# Minibinder design against a nitroreductase family oxidoreductase

The target was a nitroreductase family deazaflavin-dependent oxidoreductase from Ktedonobacterales.

Target sequence: MTTDSLQSTTQANASEKAPAIFTLINRLMIPLLRSPLHGIASHTLVLLSFQGRKTGKTYTFPTGYTQQGNQIEVISSRSWWKNLRGNARVTLWLRGKKRTGEAEVFYGDETVAQALIPLAGRSRQMRKLYEIELDAQGQPEEEGVRRAALATALVRVRLDP

Starting binder: MTKLERLKDEYYSTLFFIYNAPDSLYPGFIAGPNSSDWVDDDPKLSPKTRKRIEKLLKAGIFKNIKLFFAVIKQAIKEALQ

Here is the predicted structure of the unmutated complex.
């Protein structure tokens, strides 16, 4: 399922634009996460900044994250992770504070699958997105997790001291 | 765990989902219209899959809005006790 629809169609191609309301929400989230009001969203959203590999342009955007100790993890089905290969330096706005770190990227492998398991285990909405069922023990079904991981990037940022 | 803490957890969980679902759908959502550094490499979704994800996103946004106001209401209620 996660690899379905990678086939090209003119209806699904890059000309699709976000509805205006989603674009507005996203544009407002950036200053919110930098402001004293960041607590509305910063428990689950981080601002991530990096330079594009082709243009050198700096991109900054909100994305969902989890944290384990000194490491921030972000997942995505988009290809922007390719700009972070080679242990790229990144900037984060994490819970109202500007942080820096070094990004490591995984794509389509067991590392990604392991990262997806707890997310799918605690979120029915994420299971629906990835089309992952639960097994008889109430855990994310292994084949569904592996299928989702094949089309997913994991960006792991080790935060500087 | 208090009722307020449970509502906040659910609010944050749906907010996480809202930002992951559009990640799959819209090339310009994350970085605006300029995506020349990766857009040609992005997977293309069938119309059927796109519609399925859009439905999930719409439902998630409504749920998140309801949760946002539920958190505020509960916070006020507990502050007045």
């Amino acid at each position: 399922m996660t690899t379905d629809s990678l086939q090209s169609t003119t209806q699904a191609n890059a000309s699709e634009k976000a509805p205006a309301i989603f674009t507005l929400i996203n544009r407002l989230m950036i200053p919110l996460l930098r402001s004293p009001l960041h607590g509305i969203a910063s428990h689950t959203l981080v601002l991530l900044s990096f330079q594009g590999r082709k243009t050198g342009k700096t991109y900054t955007f909100p994305t969902g994250y989890t944290q384990q100790g000194n490491q921030i993890e972000v997942i995505s089905s988009r290809s922007w992770w390719k700009n972070l290969r080679g242990n790229a330096r990144v900037t984060l706005w994490l819970r109202g504070k500007k942080r820096t770190g070094e990004a490591e990227v995984f794509y389509g492998d067991e590392t990604v699958a392991q990262a997806l398991i707890p997310l799918a285990g605690r979120s029915r909405q994420m299971r629906k997105l990835y089309e992952i069922e639960l097994d008889a023990q109430g855990q994310p079904e292994e084949e569904g997790v592996r299928r989702a991981a094949l089309a997913t990037a994991l960006v792991r940022v080790r935060l500087d001291p | 765990m208090t009722k307020l803490e449970r509502l906040k957890d659910e609010y944050y969980s749906t907010l996480f989902f809202i930002y992951n679902a559009p990640d799959s759908l819209y090339p310009g959502f994350i970085a605006g219209p300029n995506s020349s550094d990766w857009v040609d490499d992005d997977p293309k979704l069938s119309p059927k899959t796109r519609k399925r994800i859009e439905k999930l996103l719409k439902a998630g946004i409504f749920k998140n809005i309801k949760l946002f106001f539920a958190v505020i209401k509960q916070a006020i209620k507990e502050a007045l006790q």

However plausible, the structures and binding effects described here were computed, not measured.

## Helix 1 and the loop

Trial 1 applied F17T and D23P to the starting binder, the first template (the best design so far). Binder F17 had packed against target Q125, M126 and L129, while binder D23 hydrogen-bonded to target S76 and S77 and touched R78. Predicted affinity held about level, and the template stayed. The pose shifted: T17 lost target L129, P23 only grazed target S77, and binder N20 gained a hydrogen bond to the target's G64 backbone. New contacts may have offset the losses.

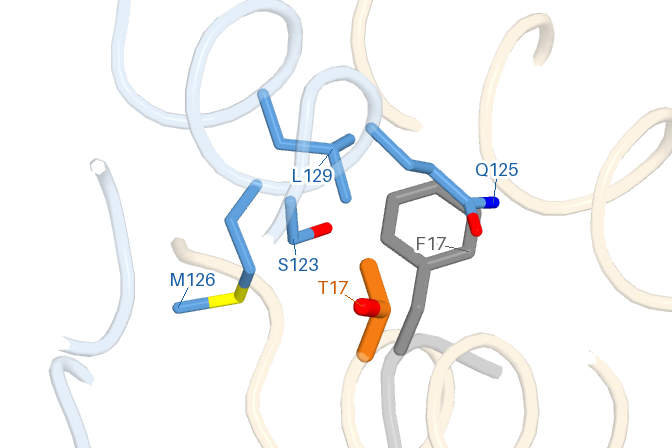
F17T near target Q125, M126 and L129, with the old side chain in gray, the new one in orange and target residues in blue. Throughout, dashed lines are the polar contacts of just the one model drawn; a bond that most other predictions lack is treated as absent in the text.

Trial 2 tested F29L and D37E in the loop. Binder F29 had contacted target F22 and N26, and binder D37 had hydrogen-bonded to the target's R53–T55 backbone and T55 and Y59 side chains. There was little change in predicted affinity, and neither edit was kept. L29 still met target F22 and E37 made similar hydrogen bonds, suggesting that both preserved the chemistry that mattered.

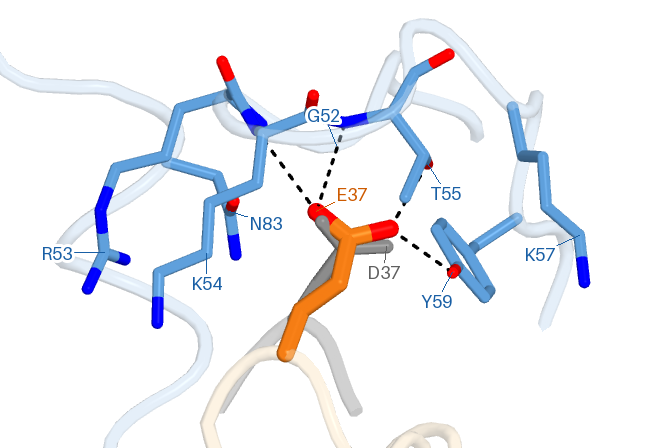
D37E beside target R53, K54, T55 and Y59.

Trial 3 combined F17N, S24R and D37E. Binder F17 and D37 had the contacts above, and binder S24 hydrogen-bonded to target S77. Predicted affinity was essentially unchanged, as was the template. N17 traded target L129 for hydrogen bonds to target S123 and Q125, R24 still bonded to target S77, and E37 held target R53–T55 but lost Y59. Gains and losses probably balanced.

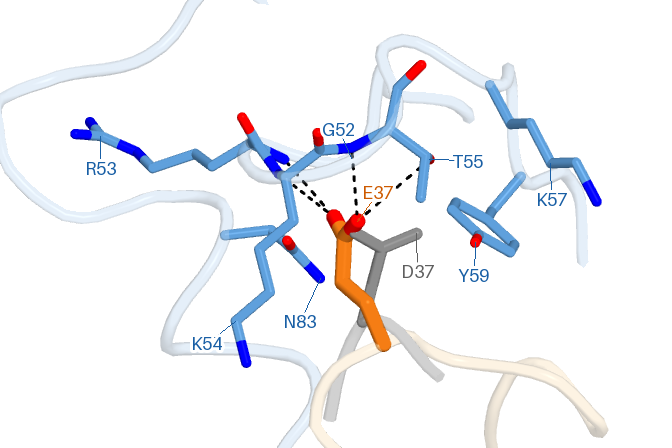
D37E with target G52 through T55, K57 and Y59.

Trial 4 introduced N20Q, I30P and T49E. Binder N20 had rested on target M126 and binder I30 on target F61, while binder T49 only brushed target D4. Predicted affinity increased, and all three edits entered the template. The longer Q20 reached target I75 as well as M126. P30 kept target F61 and added a backbone hydrogen bond to target N26, while E49 made no lasting contact. Extra reach and a stiffer loop may have helped, but no edit was isolated.

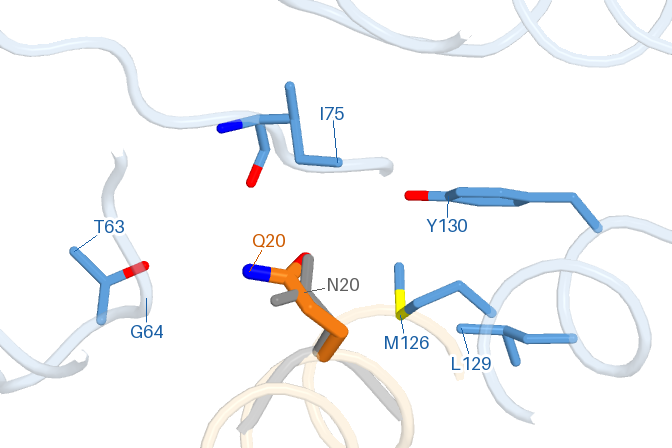
N20Q among target G64, I75, M126 and L129.

## The loop around D37, and helix 2

Trial 5 made the edits S35D and L56F. Binder S35 had skimmed target Y59, and binder L56 had lain against target K128. Predicted affinity decreased, so both were dropped. D35 found no steady partner, and although F56 added target L129, binder F16 lost target M126. The larger ring may have disturbed nearby packing, or the new charge may have suited the loop poorly.

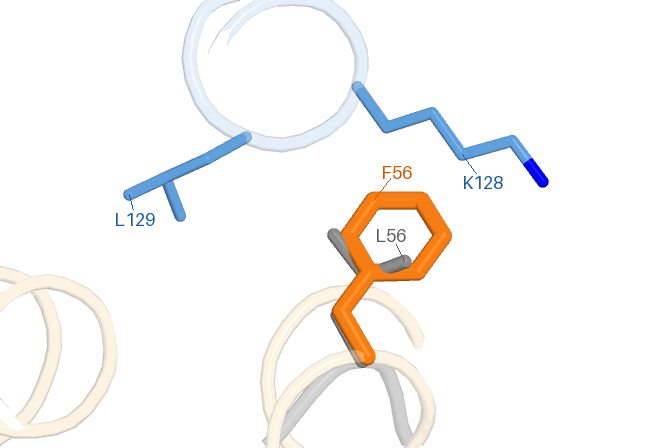
L56F next to target K128 and L129.

Trial 6 brought together Y11R, Q20L and D37V. Binder Y11 had hydrogen-bonded to the target's I40 backbone, Q20 had touched target I75 and M126, and D37 had bonded to target K54, T55 and Y59. The result was a decrease in predicted affinity, and the template stood. R11 kept its bond and L20 widened its packing, but V37 lost the aspartate's hydrogen bonds. Valine's side chain cannot accept such bonds, a likely cost that new contacts elsewhere did not repay.

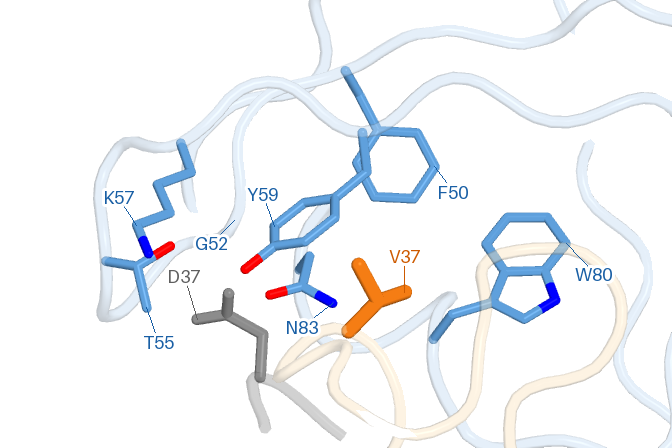
D37V with target F50, T55, Y59 and N83.

Trial 7 paired D37M with L56V. Binder D37 had held target K54, T55 and Y59, and binder L56 had touched target K128. Predicted affinity fell, and the pair was discarded. V56 kept its contact, but M37 had no stable partner, and binder W38 lost target F50 and Y59. This suggested that the carboxylate also helped seat the neighboring tryptophan.

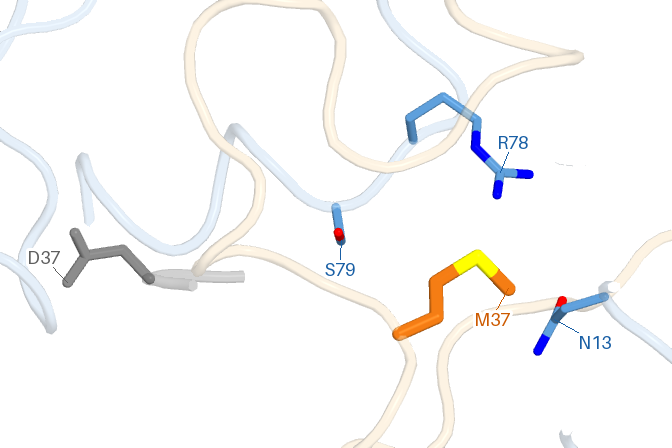
D37M with the old binder overlaid on the new pose, showing target N13, R78 and S79.

Trial 8 tested A21R, D37Y and L57Y. Binder A21 had lightly touched target L129, D37 had bonded to the same target loop, and L57 had packed against target F22. Predicted affinity decreased, leaving the template in place. R21 made only glancing contacts, Y37 and Y57 made no steady ones, and binder D23 lost its hydrogen bonds to target S77. Removing the acid at position 37 was again a plausible cause, though not the only one.

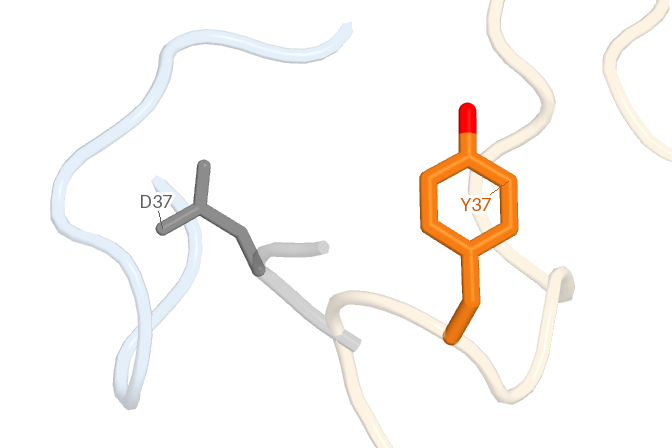
D37Y with the old binder overlaid on the new pose and no target residue near enough to draw.

## Helix 1 around Y11 and S13

Trial 9 applied S13D and V71T. Binder S13 had grazed target S123 and Q125, and binder V71 had no regular target contact. Predicted affinity stayed about the same, and neither edit was adopted. D13 formed a salt bridge with target R122, while T71 stayed out of contact. The cost of stripping water from the charges may have cancelled their attraction.

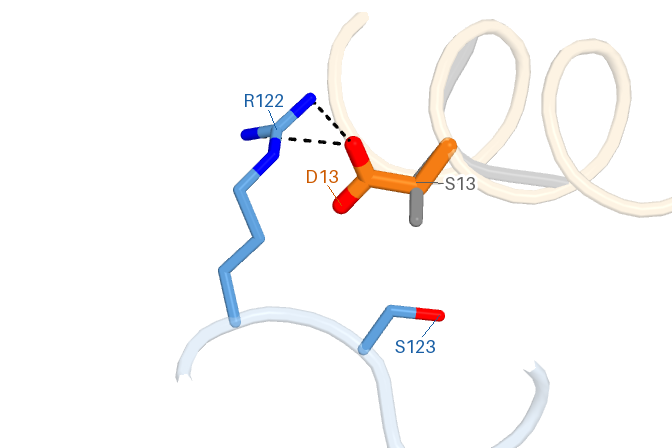
S13D beside target R122 and S123.

Trial 10 combined Y11M, F17K and R52W. Binder Y11 had bonded to target I40, and F17 had covered target Q125, M126 and L129. Binder R52 had formed a salt bridge with target E131 and hydrogen bonds to the K128 and L129 backbone. Predicted affinity decreased sharply, and the edits were rejected. The binder could not be placed reliably, so its new contacts were unknown. Losing polar anchors while putting a charge on a largely nonpolar patch may have been responsible.

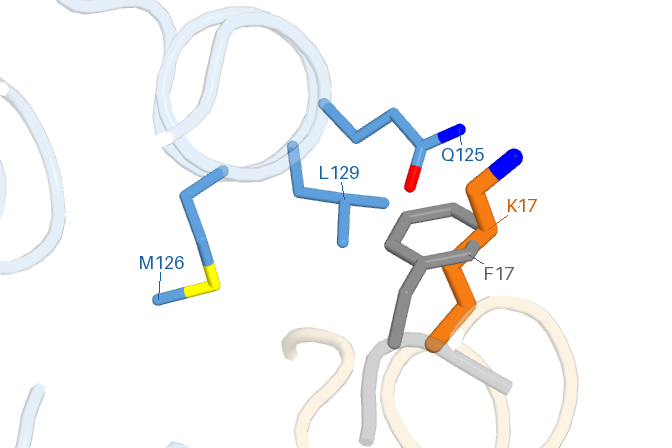
F17K with target Q125, M126 and L129.

Trial 11 tried Y11D and D41E. Binder Y11 had bonded to the target's I40 backbone, while binder D41 had a salt bridge to target K82 and a backbone hydrogen bond to target S79. A large decrease in predicted affinity followed, and the template was retained. No trustworthy pose emerged to explain it, although aspartate was probably too short to replace tyrosine.

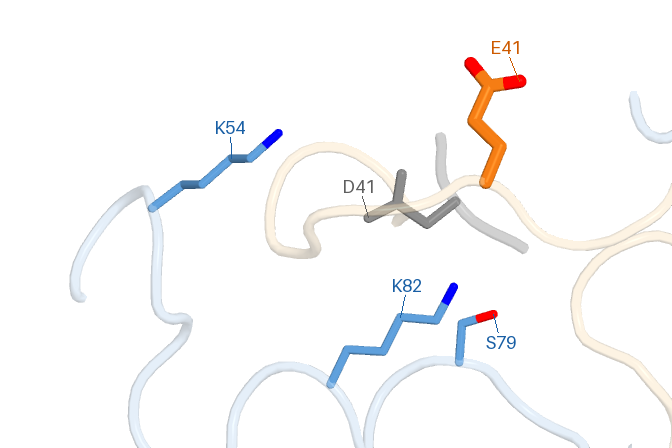
D41E near target K54, S79 and K82.

## Position 19 and the adjoining loop

Trial 12 introduced Y19F, S46N and I53L. Binder Y19 had packed against target M29, L45 and P62, S46 had no steady partner, and I53 had touched target L129. Predicted affinity scarcely moved, so nothing was carried forward. F19 kept its packing and added target I25 and N26, L53 still met target L129, and N46 remained free. The tyrosine hydroxyl appeared dispensable in this mostly hydrophobic pocket.

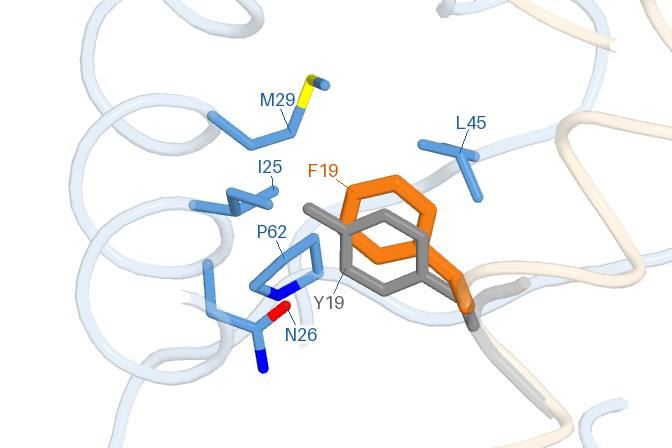
Y19F among target I25, N26, M29, L45 and P62.

Trial 13 paired Y11K with P27W. Binder Y11 had bonded to target I40, and binder P27 had rested on target E16. Predicted affinity dropped steeply, and both edits were set aside. The pose was too uncertain to read contacts from. Every trial that replaced Y11 had lowered predicted affinity, which cast suspicion on that edit, but exchanging a rigid proline for bulky tryptophan could also have reshaped the loop.

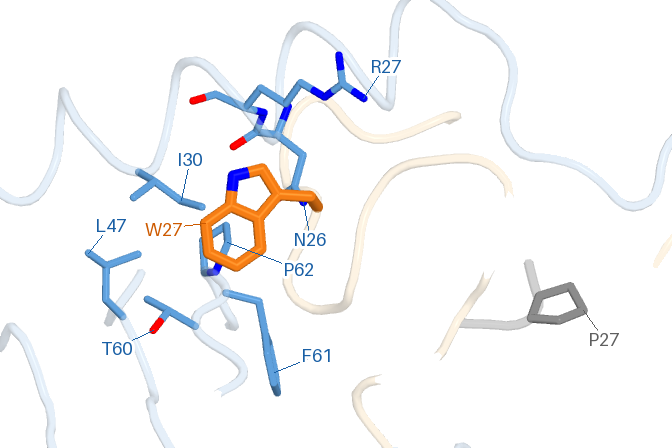
P27W with the variant overlaid on the earlier design's pose, showing target N26, R27, I30, F61 and P62.

Trial 14 tested Y19W and S36G. Binder Y19 had sat against target M29, L45 and P62, and binder S36 had brushed target K54, T55 and Y59. Predicted affinity increased, and this design became the template. W19 kept the old packing, added target I25, and hydrogen-bonded to target N26 and the P62 backbone. G36 only grazed target K54. The larger indole probably filled the pocket better while supplying polar contacts, although glycine's flexibility may have contributed.

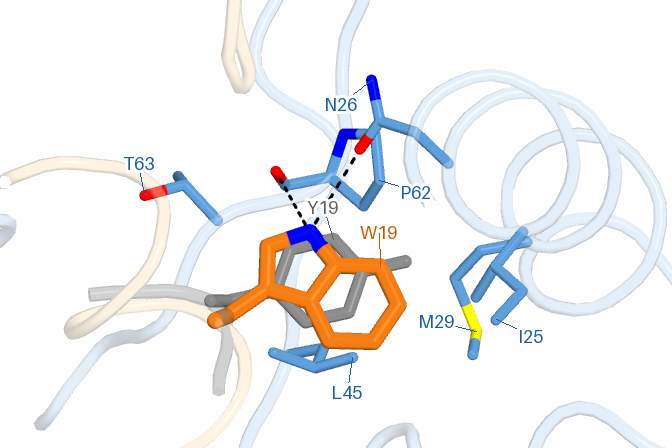
Y19W surrounded by target I25, N26, M29, L45 and P62.

Trial 15 applied W19Y and Y26F. Binder W19 had made the contacts just described, and binder Y26 had packed against target K17, A18, P19 and F22. Predicted affinity went down, and the template stayed. F26 preserved its contacts, whereas Y19 still bonded to target N26 but lost target I25, M29 and the hydrogen bond to P62. This pointed to the loss of tryptophan as the likelier cause.

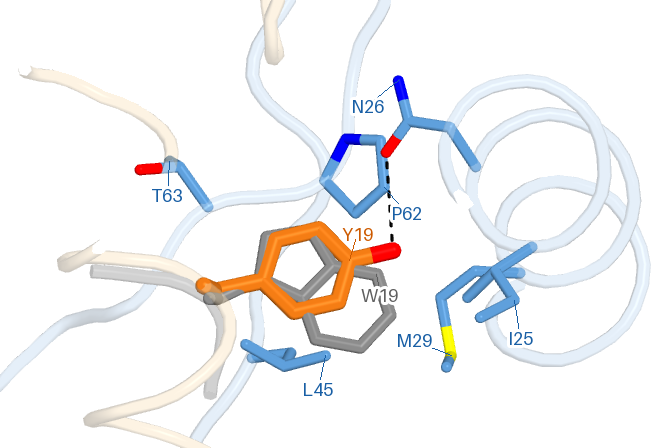
W19Y with target I25, N26, M29, L45 and P62.

## The whole interface

The best design came from trial 14 and carried Y19W, N20Q, I30P, S36G and T49E. Its predicted affinity was far above that of the starting binder, and its interface was modelled with confidence.

Final binder: MTKLERLKDEYYSTLFFIWQAPDSLYPGFPAGPNSGDWVDDDPKLSPKERKRIEKLLKAGIFKNIKLFFAVIKQAIKEALQ

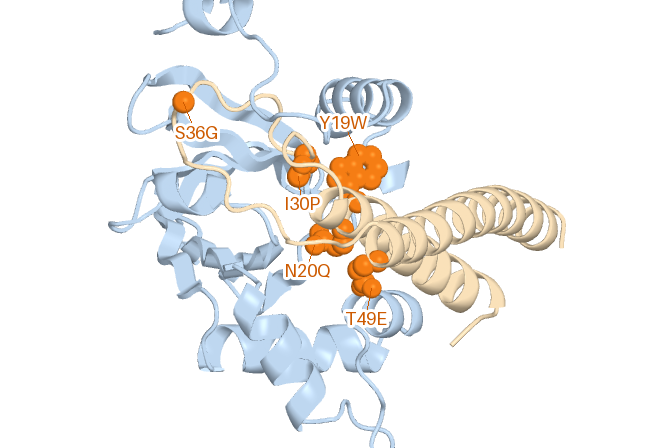
The final complex, with the target in pale blue, the binder in pale orange and side chains that differ from the start as orange spheres.

The predictions favored a hydrophobic face on binder helix 1, with L15 against target A41 and L45, and F16 and F17 around target M126. Position 19 did best as tryptophan, which combined packing with hydrogen bonding. Glutamine at 20, proline at 30 and glycine at 36 accompanied gains, though none was tested alone.

In the binder loop, the predictions favored aspartate or glutamate at 37 to hydrogen-bond with the target around K54 and T55, with binder W38 packed alongside. Binder D41, D42 and R52 supplied salt bridges to target K82, R78 and E131, respectively.

The predictions argued against nonpolar or aromatic residues at binder position 37 and against replacing Y11. F17K, R52W, D41E and P27W also warranted caution, though each came with a Y11 edit. Added contacts did not guarantee higher predicted affinity, particularly when existing hydrogen bonds were lost.